# Side-chain swaps in a minibinder for a DUF3783 protein

Our target was a DUF3783 domain-containing protein from Clostridiaceae.

Target sequence: MREGRVLLVHGLSELERNELLGAGFSLDIIDDSNAGGTLEDILEGRSISYEGKPHQDVKIIIFYGYETNDELKEAVVKIRKNHVFGAIMAVVTENSYRWKFSYLLEHLMEEREENRKIEQERRAREESARQ

Starting binder: MKTKKEQLEELREKFKKHGKDFIIVILVDDDGEIIFFVHLVNDPADLQIYELEYDDDDENLTEEEKKKRIERRLQKVYDRLIERLERMLKKIEQ

Folding the sequences together gives this model.
Amino acid sequence: MREGRVLLVHGLSELERNELLGAGFSLDIIDDSNAGGTLEDILEGRSISYEGKPHQDVKIIIFYGYETNDELKEAVVKIRKNHVFGAIMAVVTENSYRWKFSYLLEHLMEEREENRKIEQERRAREESARQ
Amino acid sequence: MKTKKEQLEELREKFKKHGKDFIIVILVDDDGEIIFFVHLVNDPADLQIYELEYDDDDENLTEEEKKKRIERRLQKVYDRLIERLERMLKKIEQ
Repeated sequence: MREGRVLLVHGLSELERNELLGAGFSLDIIDDSNAGGTLEDILEGRSISYEGKPHQDVKIIIFYGYETNDELKEAVVKIRKNHVFGAIMAVVTENSYRWKFSYLLEHLMEEREENRKIEQERRAREESARQ
Repeated sequence: MKTKKEQLEELREKFKKHGKDFIIVILVDDDGEIIFFVHLVNDPADLQIYELEYDDDDENLTEEEKKKRIERRLQKVYDRLIERLERMLKKIEQ
């Protein structure tokens, strides 16, 4: 098991990565050379190449080793307010630790899109109710 | 009429009947921006960070008006959380 707090990041620009490093976060970068592995593989430094379709333009931040809700909340808020906008955020858990990153990413993207559509429909209903 | 707290506790009991639990985190900053999370314990796929799109960003509010705005926004956040939890519960019950 990797020790300490780490952000597994995918799809961030060099500027975004440098801002996170400057803010004191430790990063493990996910790219095509290791995105075919599980989160365990990536955290242990194993490189299993991803051979499928690129998931371009998708920012992912996965939190590892943030043991309390207060630690996680503080990190998420700091990142969203100051450094990285629009990222899908998730936590490494005992279950997700064994998932391939590529499978996790597809699942999170599908969930984000479903939630986005529902929020759009709710907002439209709320605007109509005000009028 | 049930309060939002009562509605959340009823949902928690229903989740527990299926061996599940959830965590709710709400953060309000000094500017009245609210960021919130809801996720199932040990399930990263449900850790989504949500924020409200605001229609009450009036400028030059007094401190009292700012507090009232935060309370209105918090009520909307609780409505969103309850709806999301109800949808998650329906998926679990299938």

Every structure and every change in binding here came from a computer model, and none was measured.

## The binder's loop and first strand

The first design paired L27I with Q48N. On the binder's first strand, L27 had rested against target K73 and V77, while loop residue Q48 only grazed target L108, E111, R112 and N115. Relative to the start, the pair seemed to leave predicted complex formation about the same. I27 kept both partners, and N48 made a hydrogen bond to target E111. These swaps were probably too conservative to matter, so the start remained our template, the best design so far.

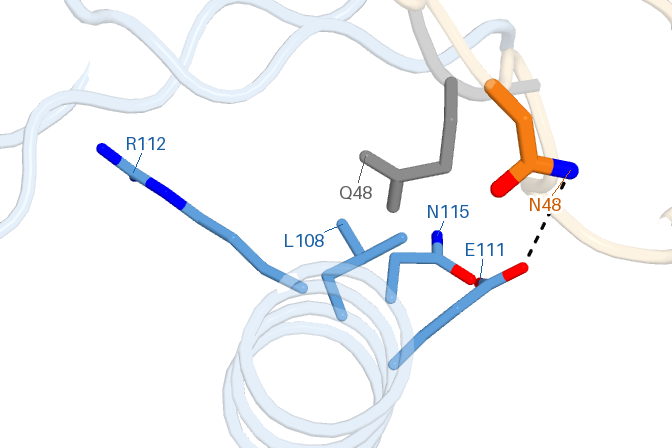
Q48N beside target L108, E111, R112 and N115, with the old side chain gray, the new one orange and target residues blue. Only one of the repeated predictions is pictured each time, with dashes for its possible hydrogen bonds; the text follows the consensus of the predictions, so the two can differ.

Let's talk about L27F with L47P. Binder L27 had touched target K73 and V77, and L47, in the loop, had leaned on target A90. This pair hurt predicted binding. The binder could not be placed reliably, so we had no new contacts to read, and this design alone could not assign the blame.

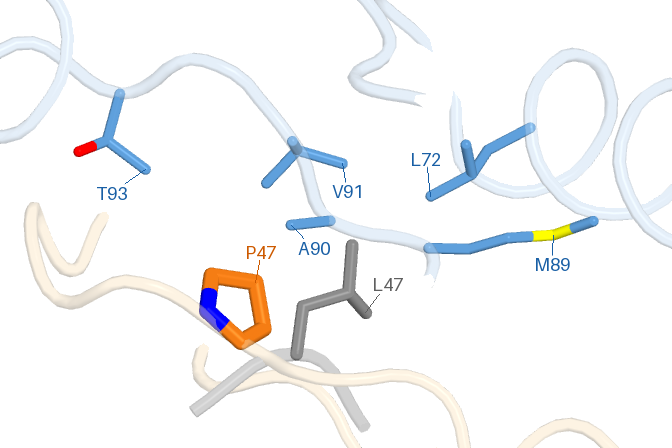
L47P among target L72, M89, A90, V91 and T93.

Next, L47P came with Q48M, replacing the leucine on target A90 and the glutamine loosely brushing the helix around target E111. With both in place, the binder was expected to hold the target less well. Its position was again uncertain, but suspicion now fell on the proline the two designs shared.

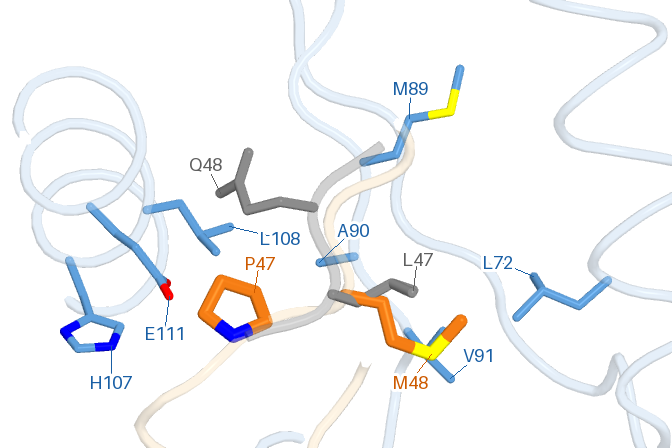
L47P and Q48M laid onto the template's pose, near target M89, A90, V91, L108 and E111.

## The binder's second helix and second strand

Now consider D46N with R80N. The loop's D46 had sat near the like charge of target E111. Binder R80, on the second helix, had formed salt bridges with target E119 and E126 while pressing against another positive residue, target R122. Had the binder taken on both swaps, the predicted result would have been little change in binding.

N46 hydrogen-bonded to target T93 and H107, and N80 to target N115 and E119. Binder E83 lost its salt bridge to target R122 and lay against I118, close to the negative E121. Relief from repulsion may have been offset by the lost bridges, and the template stayed.

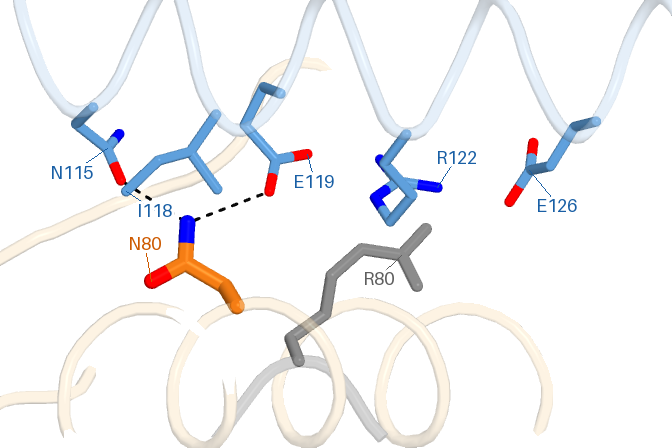
Binder R80N with target N115, I118, E119, R122 and E126.

On the second strand, I35Y replaced an isoleucine that had touched target V77. The computed effect was stronger binding, and this became the template. Curiously, Y35 had no consistent partner on the target, although binder Q48 gained a hydrogen bond to target N115. The contacts did not really explain the gain.

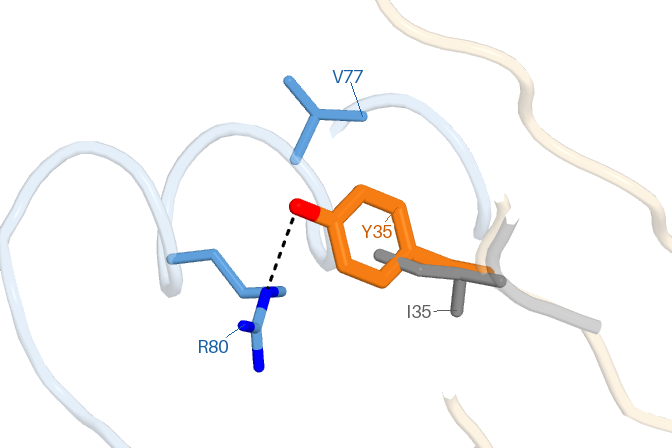
I35Y next to target V77 and R80.

Y35Q then replaced that tyrosine, which had lacked a steady contact. Modelled with the target, this variant was seemingly a weaker binder. Yet Q35 hydrogen-bonded to target R80, binder Q48 met target R112, and binder D55 formed a salt bridge with target R130. Those additions could not account for a loss. Perhaps the position suited an aromatic ring better than either isoleucine or glutamine.

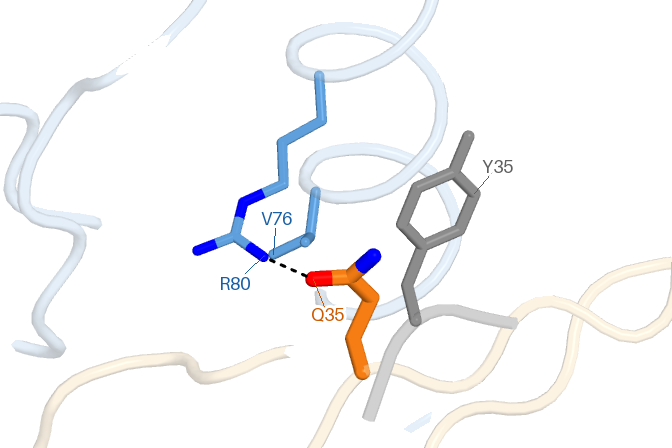
Y35Q next to target V76 and R80.

## The loop along the target's strand

L47P was also tried alone. In the Y35 template, L47 had lain against target M89, A90 and V91, and its backbone had hydrogen-bonded to that of M89. Relative to the template, the swap was predicted to disfavor complex formation. No dependable arrangement emerged, but chemistry suggested a reason. Proline lacks an amide hydrogen and restricts the backbone, which could have spoiled the pairing with the target's strand.

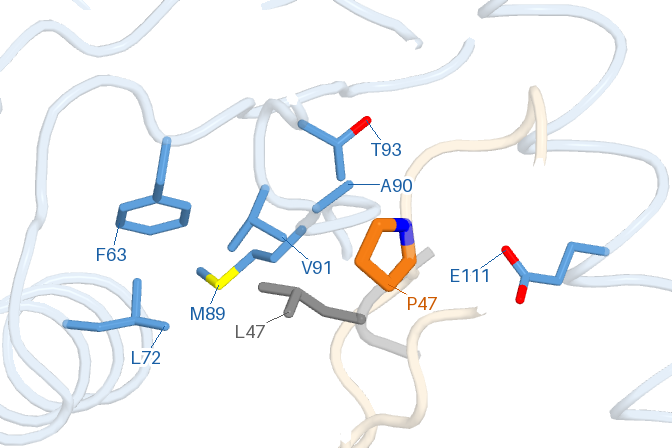
L47P with target F63, L72, M89, A90, V91, T93 and E111.

Let's turn to P44N with D46K. Binder P44 had nestled against target S96 and W99, and D46 against the negative target E111. The swaps hurt modelled binding and left the geometry unresolved. You might have expected lysine to attract E111. If it did, losing the proline's rigidity and its contact with tryptophan may have cost more, but the two effects could not be separated.

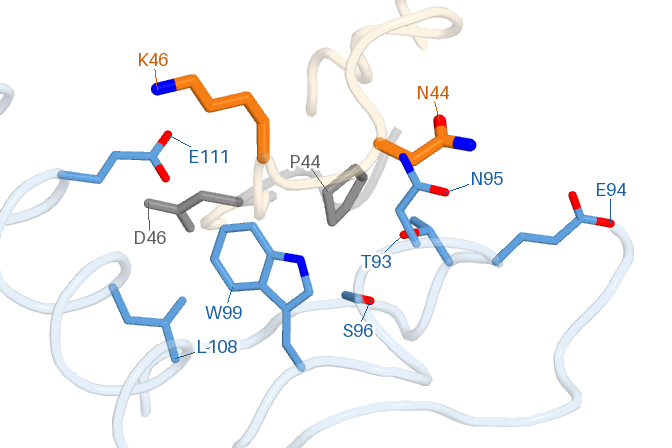
P44N and D46K near target N95, S96, W99, L108 and E111.

Q48R replaced a glutamine that had touched target E111 and hydrogen-bonded to target N115. With arginine there, the modelled binder plausibly bound worse. There was no trustworthy structure to explain why, though a long, positive side chain might have fitted poorly near target R112.

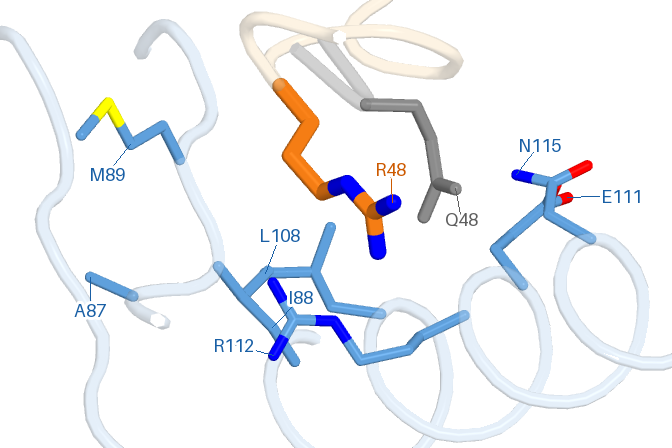
Q48R laid onto the template's pose, near target I88, L108, E111, R112 and N115.

## The helix-to-helix contact

I23L came with E83K. On the first strand, I23 had touched target N69, and on the second helix, E83 had formed a salt bridge with target R122. Had the binder adopted these, the expected result would have been a large loss of binding. The complex could not be modelled with confidence. Lysine facing target R122 and R125 suggested repulsion, although I23L may have contributed.

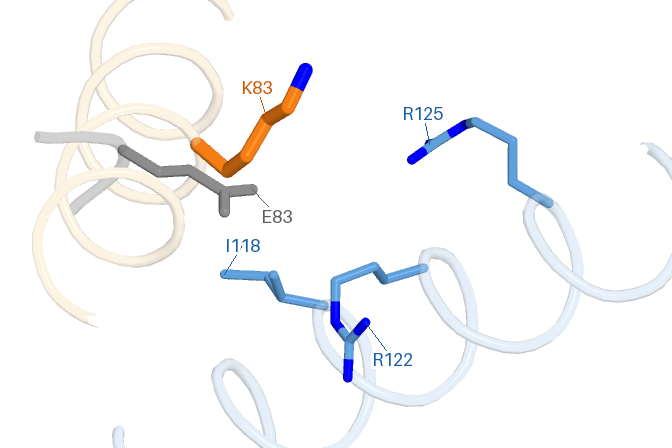
E83K facing target I118, R122 and R125.

Then came R80F. In the template, this binder arginine had bridged to target E119 while crowding the positive target R122. The computed effect was much stronger binding, and F80 joined Y35 in the template.

The ring settled against target N115, I118 and E119, and the binder shifted. Its L27 reached target N69 and L72, and its V28 backbone hydrogen-bonded to target K73. Binder Q48 lost its hydrogen bond to target N115, and binder K91 its bridge to target E114. Asparagine had also removed the charge, alongside D46N, without a gain, so the ring's nonpolar bulk probably mattered.

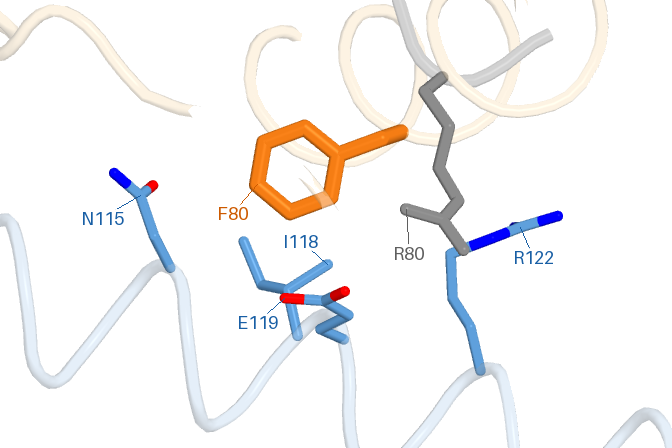
Binder R80F facing target N115, I118, E119 and R122.

## The loop and helix along the target's helical face

N42T and A45G both fell in the loop. N42 had only skimmed target N95, and the backbone of A45 had hydrogen-bonded to target H107. In the modelled complex, this variant seemed about as good a binder as the template. T42 stayed marginal and G45 kept the backbone bond, suggesting that neither original side chain did much. Contacts elsewhere came and went, and neither swap was kept.

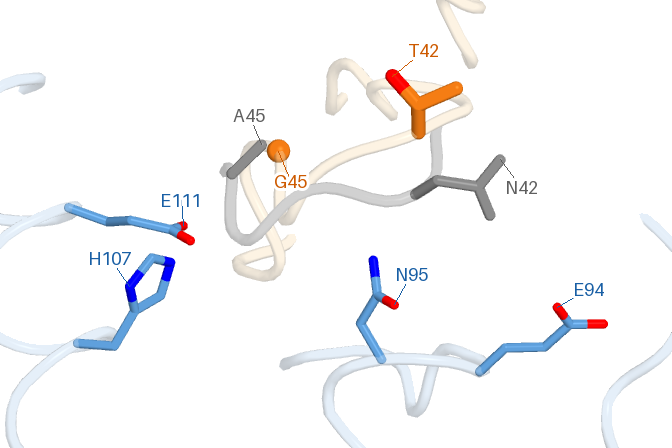
A45G and N42T near target E94, N95, H107 and E111.

D46P arrived with R84K. Binder D46 had still pressed against the like-charged target E111, while R84 had touched target E114 and I118 and hydrogen-bonded to N115. Relative to the template, the pair was predicted to favor complex formation, and both were carried forward.

P46 tucked against target W99, L104, H107 and L108. K84 kept the N115 and I118 contacts and formed a salt bridge with target E111. Binder P44 and A45 gained contacts too, although D29 and D31 lost their bridges to target K81. Covering a largely nonpolar patch and giving E111 an opposite charge both made sense, but neither swap could claim the credit alone.

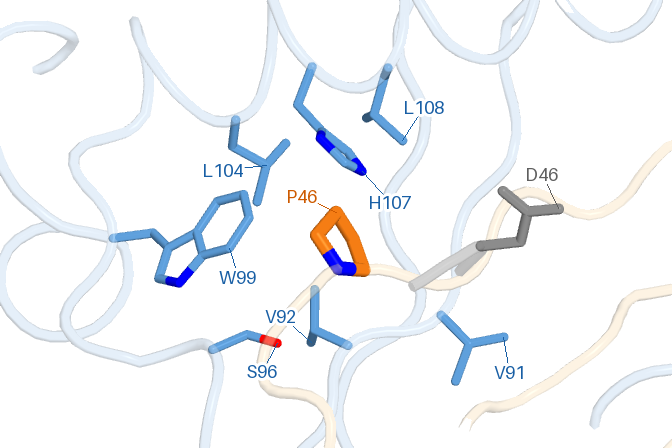
D46P, with the old binder laid onto the new pose, among target S96, W99, L104, H107 and L108.

Let's look at E51W with E83L. The loop's E51 had formed a salt bridge with target R80. Binder E83 had touched target I118 and R122 and bridged to R125, but sat near the negative E121. Together the swaps helped predicted binding, and both entered the template.

W51 lay against target R80 and M89, and L83 against target I118, E121, R122 and R125. The bridges to target K81 returned. Remember that long charged side chains also have hydrocarbon stems. Packing against those may have outweighed the lost ion pairs, though the shares of the two swaps were unknown.

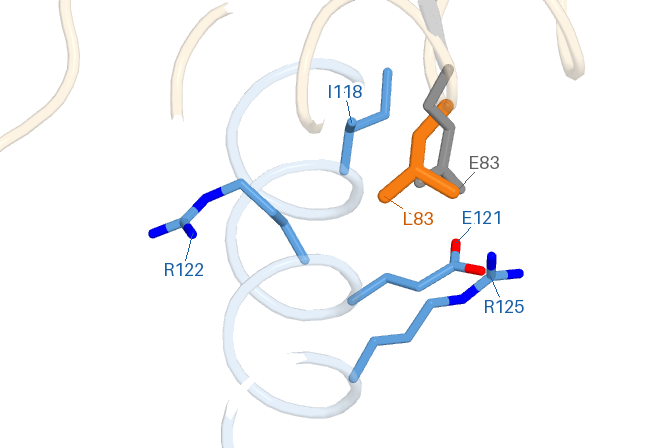
E83L among target I118, E121, R122 and R125.

## The binder's strands and adjoining loop

E33R reversed a charge on the second strand, where E33 had paired with target R80. With it in place, the binder was expected to bind about the same. R33 now faced a like charge, binder D29 and D31 lost their bridges to target K81, and Y35 lost touch with target V77. These bridges apparently counted for little, perhaps because water screened them. The template stood.

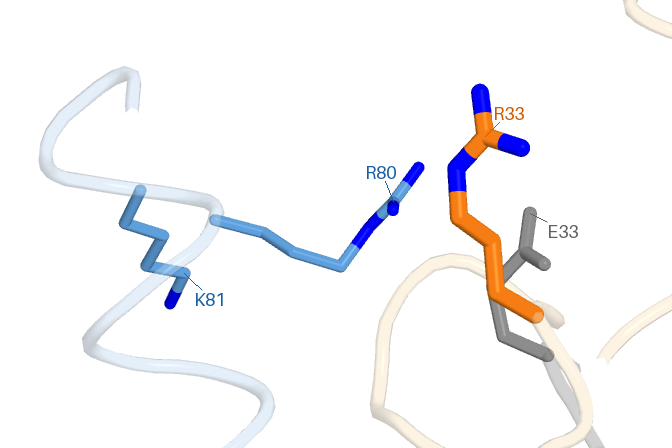
E33R beside target R80 and K81.

L27F came next, by itself, replacing a leucine that now touched target N69 and K73. Had the binder taken it on, we would have expected essentially no change in binding. F27 kept both partners and added target L72, while binder I49 reached target V76. The swap was not kept, but the site seemed to accept various hydrophobic shapes, further implicating proline in the earlier L27F and L47P design.

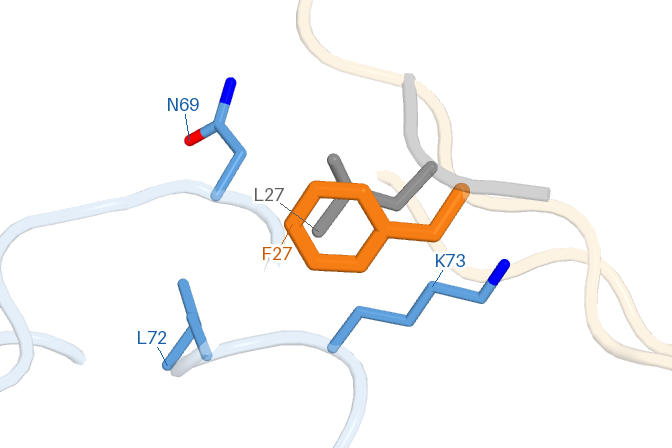
L27F beside target N69, L72 and K73.

Another design combined E33R with P46V. Binder E33 had bridged to target R80, and P46 had covered target S96, W99, L104, H107 and L108. Predicted binding came out neither clearly stronger nor weaker, leaving the template unchanged. R33 again faced target R80, and the K81 bridges again disappeared. V46 kept all of proline's partners except S96, suggesting that a compact nonpolar group mattered more than the ring itself.

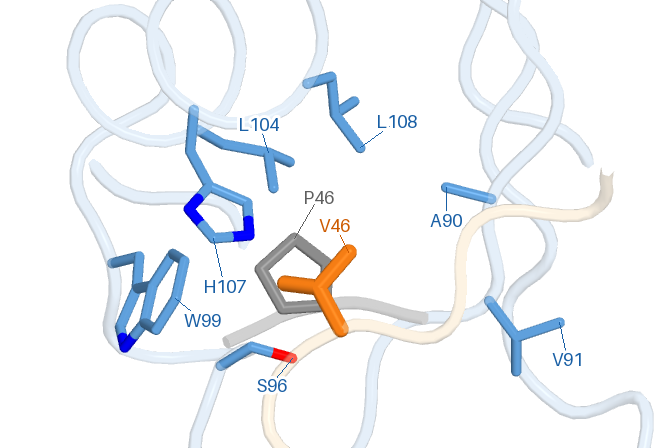
P46V among target V91, S96, W99, L104, H107 and L108.

L52I changed a loop leucine that had rested on target E119. Modelled in the complex, the variant seemed no different as a binder, and it was not carried forward. I52 touched the same residue, so the position of the side chain's branch probably mattered little.

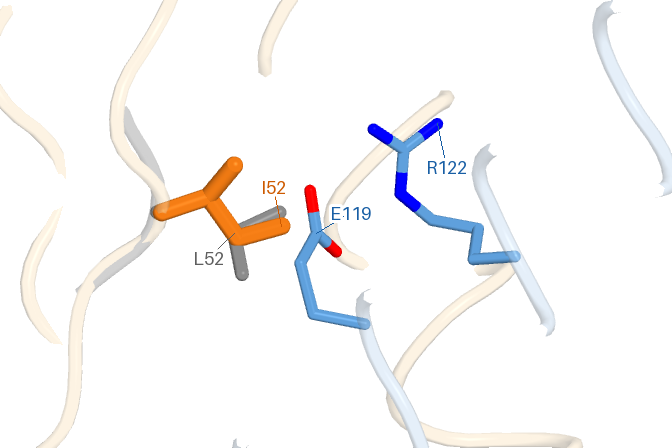
L52I near target E119 and R122.

## The interface as a whole

The best design carried I35Y, D46P, E51W, R80F, E83L and R84K, and it was predicted to bind far better than the start.

Final binder: MKTKKEQLEELREKFKKHGKDFIIVILVDDDGEIYFFVHLVNDPAPLQIYWLEYDDDDENLTEEEKKKRIERRLQKVYDFLILKLERMLKKIEQ

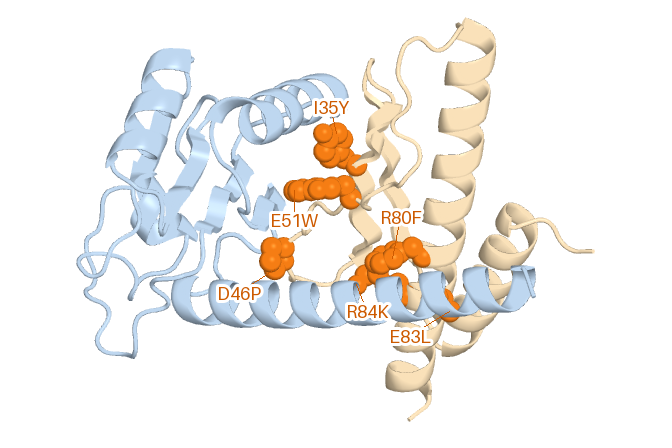
The whole final complex, with the target pale blue, the binder pale orange and side chains that differ from the start as orange spheres.

So what did this target want? On the binder's second helix, the predictions favored an aromatic ring at 80 and, together with W51, a leucine at 83, both packed around target I118. Positive side chains flanked them, with K84 meeting target E111 and R87 meeting target E114 and E121.

In the loop, the favored designs had proline at 44 and a compact nonpolar residue at 46, both against target W99. Binder L47 and I49 paired their backbones with target V91 and M89, Q48 hydrogen-bonded to target E111, and W51 covered target R80 and M89. On the strands, position 27 accepted several hydrophobic residues, and the predictions preferred tyrosine at 35, which ended up against target V76, V77 and R80.

They argued against proline at 47, arginine at 48 and glutamine at 35, and against the pairs P44N with D46K and, especially, I23L with E83K. Overall, the predictions favored preserving the loop's backbone pairing and adding well-fitted nonpolar contact, while extra hydrogen bonds and salt bridges were an unreliable guide.